Tuning a minibinder against a CopG family transcriptional regulator

The binder covers a mixed surface on its target, a CopG family transcriptional regulator from Paraburkholderia. The site spans an N-terminal strand, helices bearing both nonpolar and charged side chains, and a loop containing a tryptophan.

Target sequence: MDRIFMTREEAIRILIEAHESVSGRTAATLIRSSADRSARLEALDRLLLDVRAGRVDEFRTWPEDSTCVSITD

Starting minibinder, 92 residues: SEIRRRYLSVSRQLRRRFEEVVRRANEKSAEVFRRAERAYEEAMELPRQVIEYSEAHPGVDDEELRRLQNRAADAVIFLEMGMKGALRTARA

Modelled complex:
Amino acid sequence: MDRIFMTREEAIRILIEAHESVSGRTAATLIRSSADRSARLEALDRLLLDVRAGRVDEFRTWPEDSTCVSITD
Amino acid sequence: SEIRRRYLSVSRQLRRRFEEVVRRANEKSAEVFRRAERAYEEAMELPRQVIEYSEAHPGVDDEELRRLQNRAADAVIFLEMGMKGALRTARA
Repeated sequence: MDRIFMTREEAIRILIEAHESVSGRTAATLIRSSADRSARLEALDRLLLDVRAGRVDEFRTWPEDSTCVSITD
Repeated sequence: SEIRRRYLSVSRQLRRRFEEVVRRANEKSAEVFRRAERAYEEAMELPRQVIEYSEAHPGVDDEELRRLQNRAADAVIFLEMGMKGALRTARA
């Protein structure tokens, strides 16, 4: 498992940018239905809340089976 | 076809972003570069699979096509996160 270490603020920024990509940027052009888009936005919103609250200090990124973000302040 | 054009366009956009990441990261760490390159190469497989499936099944709009398209979208989402993360870990 490869780890990318960053601060909580940096992780929050990355998650916000991913949310924006799904909302109307590159990823939005690939998601076929509003239901699929909403599910991904909801998952990103939940993860963002958990990271802000300190409930989550680690989450997967790409490649999803080999790389994760680890929050270190 | 429309699927081919769309996914080739996304692939070109991601390549340009990857090249920008490489330009910034290359002088900081060879390991950061290799992580970003591996992530990029693995993610780019998914647009290719969408195109191949679509062309092998012309006019078919089934659950497998939907699965591949959603997986490609997920790869874009997480690749953008991984590339930005790689740049941040290279910060002195």

All structures and effects on binding described here come from computational prediction, and none from a laboratory measurement.

The binder's third helix supplies most of the starting interface, reaching from target R32 at one end to target I4 at the other. Its first helix rests against target L30, and its second lies by the loop around target W62. Each round mutates the parent, meaning the best binder so far, and is judged against it.

Round 1 pairs A73Q with M81V. Predicted annotation: affinity-reducing. In the parent's third helix, A73 sits against target L30 and I31, while M81 reaches target I14, L15, A18 and F59. The variant cannot be placed reliably on the target. Glutamine may be too large and polar, or valine too short, but the pair does not separate these effects.

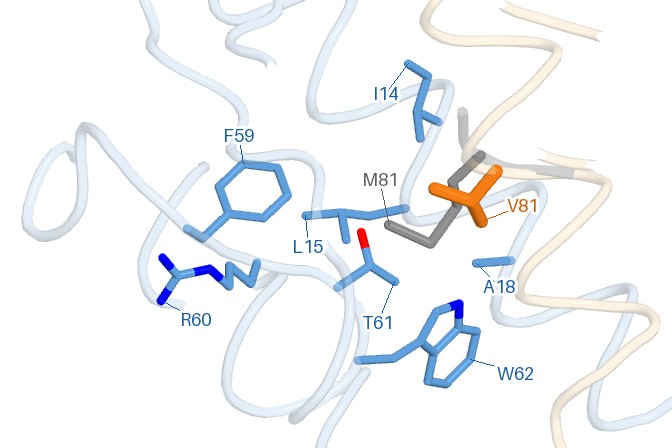
M81V near target I14, L15, A18 and F59, with the old side chain gray, the new one orange and target residues blue. Here and below, any dashes link polar atoms that lie close in one sampled model; the text counts only contacts that most of the models share.

In round 2, introducing D61W and R71M into the binder decreases its predicted affinity. The parent's loop residue D61 forms a salt bridge with target R32, and its third-helix R71 forms another with target E64. Both replacements are uncharged, and no dependable complex emerges. Losing these charge pairs is a plausible cause, though neither mutation can be blamed individually.

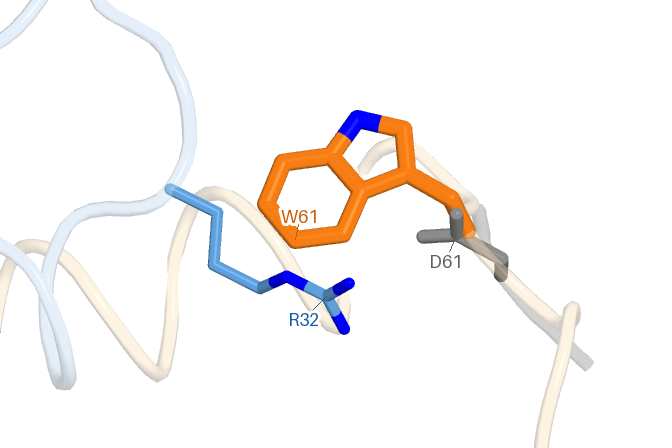
D61W beside target R32.

Round 3 evaluates A75D. Computed verdict: loss. Binder A75, on the third helix, lies against target W62, and with aspartate there the binding mode becomes uncertain. A methyl group suits an aromatic neighbour, whereas a carboxylate probably pays a price for giving up water beside the ring.

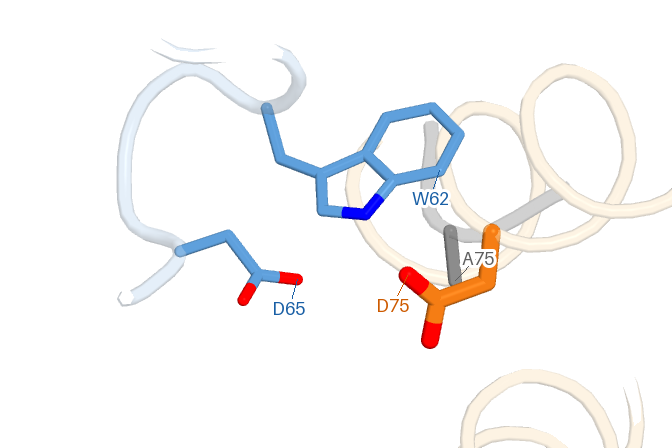
A75D with target W62 and D65.

Round 4 is G85A: a far better binder, by prediction. The third-helix glycine only grazes target I4 and M6, whereas alanine settles against I4. Elsewhere, binder R66 gains a salt bridge to target D36, binder V76 shifts from target T26 to L30, and binder M81 leaves target F59. The added methyl probably fills a small gap while steadying the helix, since alanine favors helical structure much more than glycine does. G85A is carried forward.

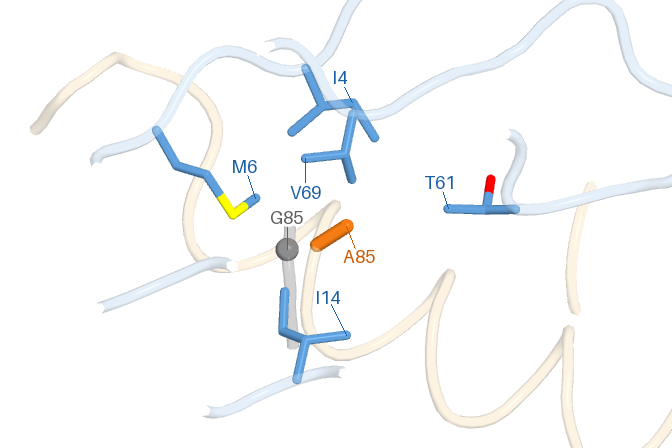
G85A among target I4, M6 and I14.

Round 5 combines I77W and A86K. My reading of the prediction is that they greatly weaken binding. On the third helix, binder I77 fits against target V22 and A27, while binder A86 has no consistent partner. The variant finds no convincing placement. Crowding by the bulky tryptophan is a reasonable suspicion, but the lysine could also contribute.

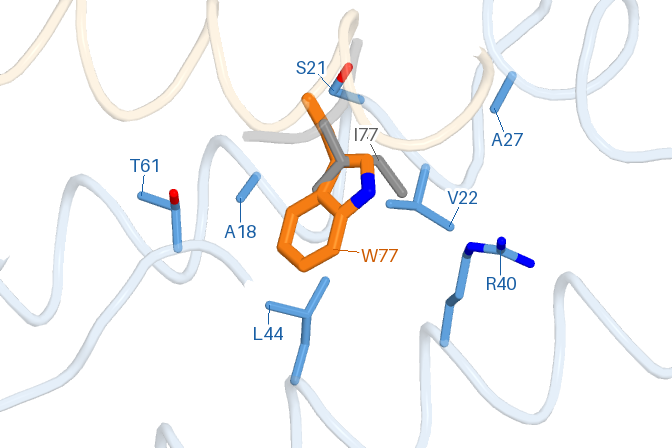
I77W among target A18, V22, A27 and R40.

In round 6, with V10Y in place, the modelled binder appears to fall far short of the parent. V10 on the first helix touches target L30, a natural pairing of aliphatic side chains. Tyrosine may need more room than this spot offers, although the resulting complex is too uncertain to show a clash.

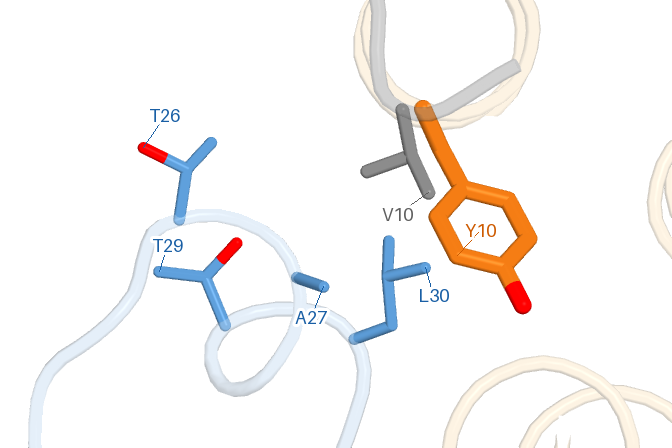
V10Y near target T26, A27, T29 and L30.

Round 7 tests R35A. Predicted annotation: affinity-reducing. The second-helix arginine only brushes target R3, and the alanine makes contact with target I4. Meanwhile, binder A85 loses its own contact with I4, and binder K84 loses a salt bridge to target E17. These exchanges do not clearly explain the decline.

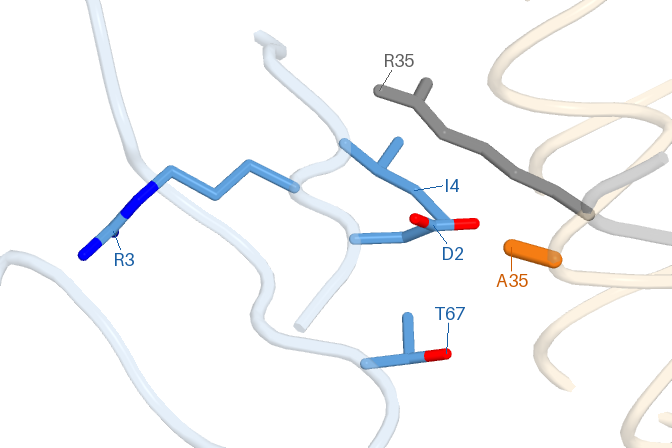
R35A with target D2, R3, I4 and T67.

In round 8, introducing N70Q sharply decreases the binder's computed affinity. N70, early in the third helix, hydrogen-bonds to target D36, and the glutamine variant yields no trustworthy bound structure. Both side chains end in an amide, so the extra methylene may put that group out of position. Even a conservative mutation can be costly.

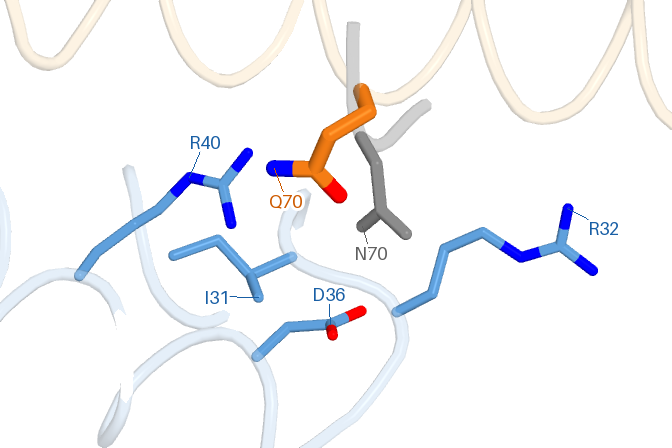
N70Q near target R32, D36 and R40.

Round 9 evaluates E42L with E80Y. Computed verdict: loss. On the second helix, binder E42 scarcely reaches target W62, while leucine rests against the ring. On the third, binder E80 hydrogen-bonds to target S21, while tyrosine finds no lasting partner. The salt bridge from binder R66 to target D36 also disappears. The new nonpolar contact seems insufficient to offset the lost polar ones.

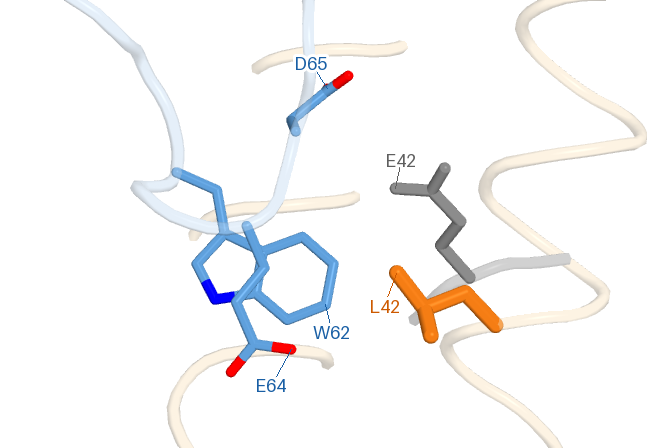
E42L beside target W62, E64 and D65.

Round 10 is E80Y alone: a far worse binder in the prediction. The hydrogen bond to target S21 again goes unreplaced, and binder R6 and Y7 come away from target L30. A carboxylate apparently suits the serine hydroxyl better than a large ring does. Comparison with round 9 suggests that E42L softens the damage, though it does not show that E42L would help by itself.

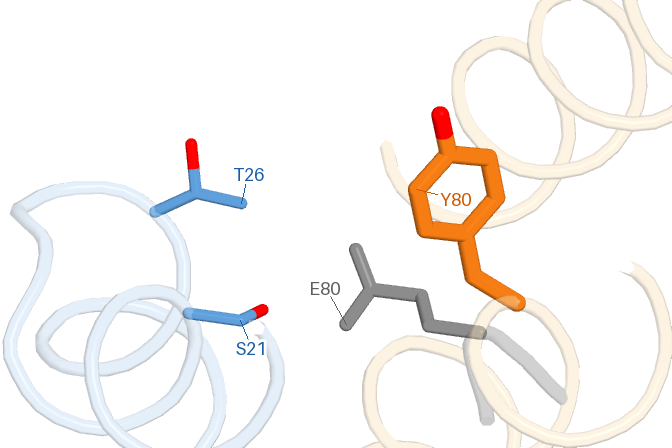
E80Y with target S21 and T26.

Round 11 joins R35A with T89R. My expectation from the model is that they greatly strengthen binding. Near the end of the third helix, T89 simply touches target I4. Arginine instead hydrogen-bonds to the backbone of target F5 and forms a salt bridge with target E10. Binder A35 meets target I4 as in round 7, and binder R38 gains a hydrogen bond to target T67. Because R35A alone is unfavorable, the gain probably comes from the reach and charge of R89, perhaps with help from the alanine. Both mutations join G85A in the parent.

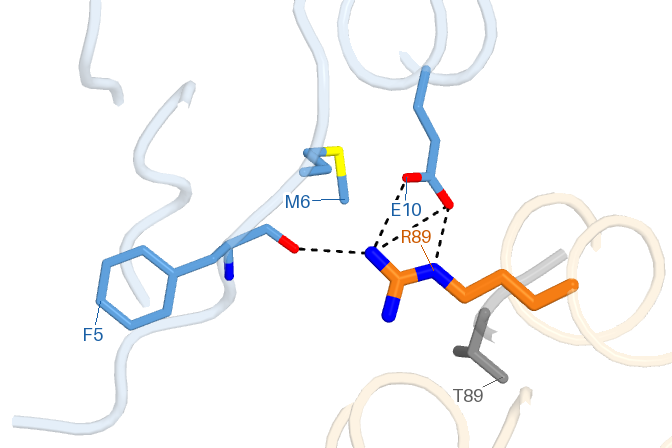
T89R near target F5, M6 and E10, with the old binder laid onto the new pose.

In round 12, with M81I in place, the binder is predicted to underperform the parent by a wide margin. Isoleucine keeps methionine's contacts with target I14 and A18 and adds target T61, but neighbouring binder E80 loses its hydrogen bond to target S21. A rigid, beta-branched side chain may seat the helix less well than flexible methionine. An added contact need not mean a better fit.

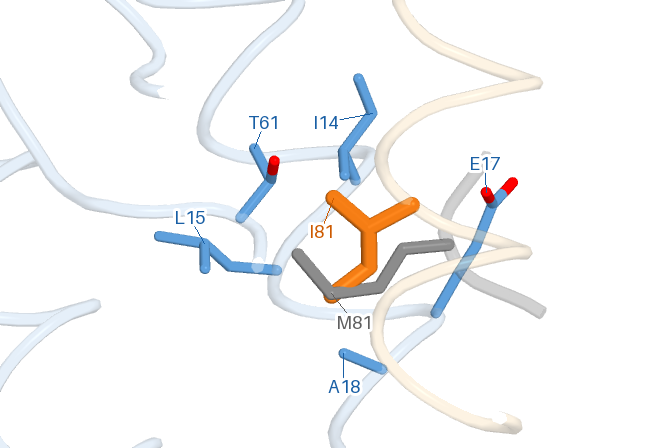
M81I among target I14, A18 and T61.

Round 13 tests Y7V. Predicted annotation: strongly affinity-reducing. The first-helix tyrosine leans on target L30, which valine hardly reaches, and binder R6 loses that leucine too. New contacts from the binder's second helix to target W62 and P63 do not compensate. The smaller side chain probably leaves L30 poorly covered.

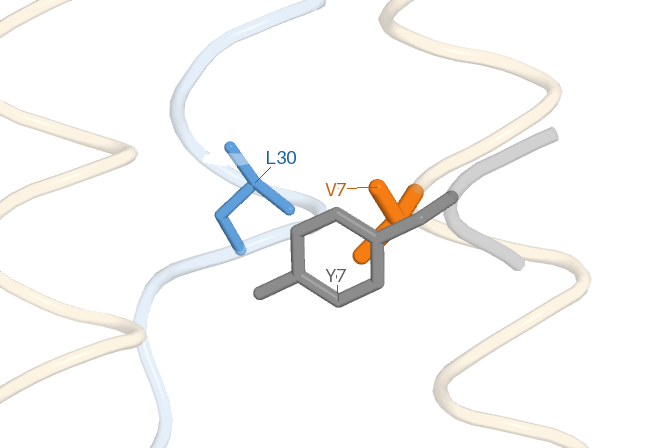
Y7V beside target L30.

In round 14, introducing L46S and I77E greatly lowers the predicted affinity. Binder position 46, on the second helix, has no stable target contact before or after. Binder I77 nestles among target A18, V22 and A27, of which glutamate keeps only V22, while forming salt bridges with target R32 and R40. The whole binder shifts. Those bridges may be a poor trade for nonpolar packing, although the serine could also disturb the binder's own fold.

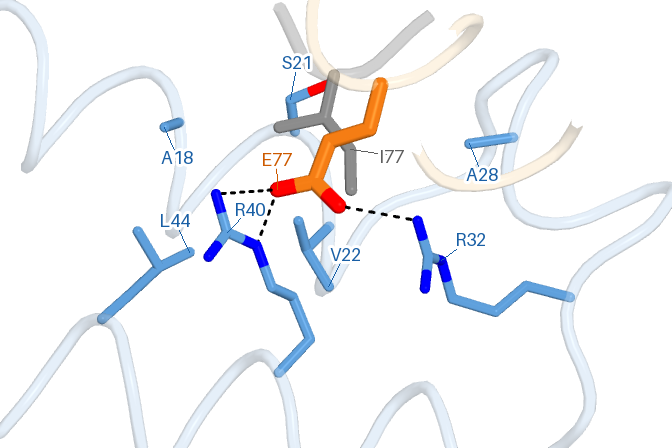
I77E with target A18, V22, R32 and R40.

Round 15 evaluates A72M. Computed verdict: heavy loss. Binder A72, on the third helix, just skims target L30, and methionine leaves the binder without a well-defined position. A light contact does not guarantee spare room, and the longer chain may crowd the binder residues already gathered around that leucine.

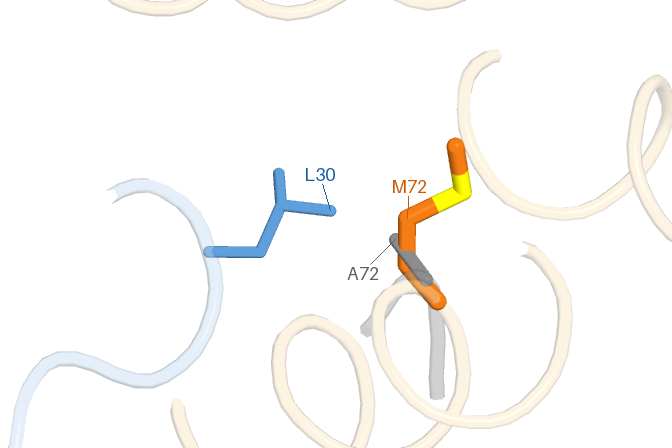
A72M next to target L30.

Round 16 is G82L: a better binder, as modelled. This third-helix glycine has no regular contact with the target, and leucine only brushes target I4. Elsewhere, binder E31 gains a hydrogen bond to the backbone of target F5 and binder R6 reaches target T29, while binder R38 loses its bond to target T67. The direct contact explains little, so the benefit may come from a firmer helix or subtly altered seating. G82L is carried forward.

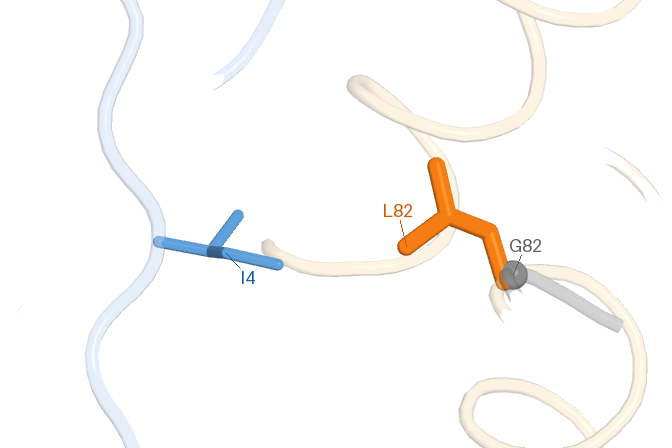
G82L beside target I4.

Round 17 combines N70Q and R89N. My reading of the model is that they greatly weaken binding. Binder position 70 now makes only marginal contact with target D36 and R40, whichever amide it carries. Binder N89, short and neutral, loses both the bond to the target F5 backbone and the bridge to target E10. That loss is a plausible cause, but N70Q is damaging alone in round 8, so the blame cannot be assigned.

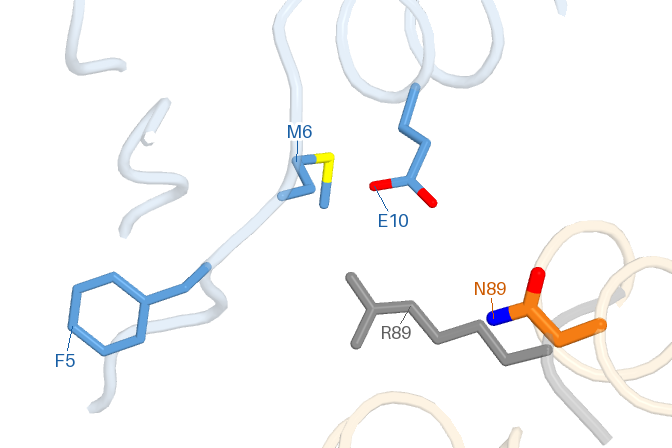
R89N near target F5, M6 and E10.

The best design overall is the round 16 variant, which carries R35A, G82L, G85A and T89R. Its interface is modelled with confidence, and it is predicted to bind far better than the start.

Final sequence: SEIRRRYLSVSRQLRRRFEEVVRRANEKSAEVFRAAERAYEEAMELPRQVIEYSEAHPGVDDEELRRLQNRAADAVIFLEMLMKAALRRARA

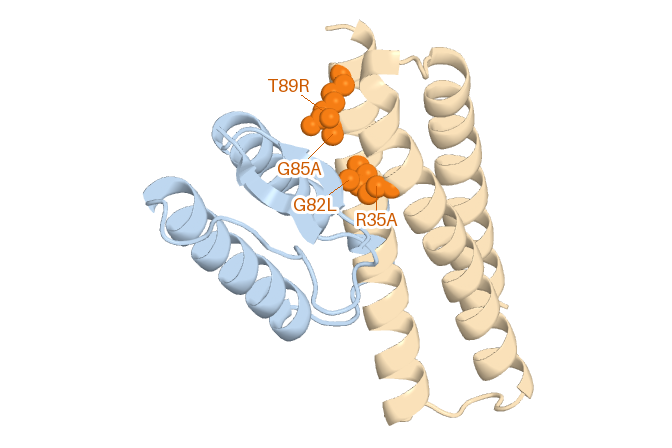
The whole final complex, with the target pale blue, the binder pale orange and the side chains that differ from the start as orange spheres.

Against this target, the predictions favor a third helix with a closely fitted nonpolar face. Binder position 77 suits isoleucine against target A18, V22 and A27, and position 81 suits methionine against target I14 and A18. Small alanines are preferred at binder positions 72, 75 and 85, and probably 73, while leucine improves on glycine at 82. On the first helix, binder Y7 and V10 help cover target L30.

Around that face, the predictions favor polar side chains of suitable reach: binder E80 for target S21, binder R89 for target E10 and the F5 backbone, and asparagine over glutamine at binder position 70. Binder D61 and D74 pair with target R32 and R40, though neither is tested alone, and alanine at binder position 35 is supported only alongside R89. The changes to avoid are extra bulk at snug positions, new charge against nonpolar patches, and replacements that cannot keep an existing hydrogen bond or salt bridge.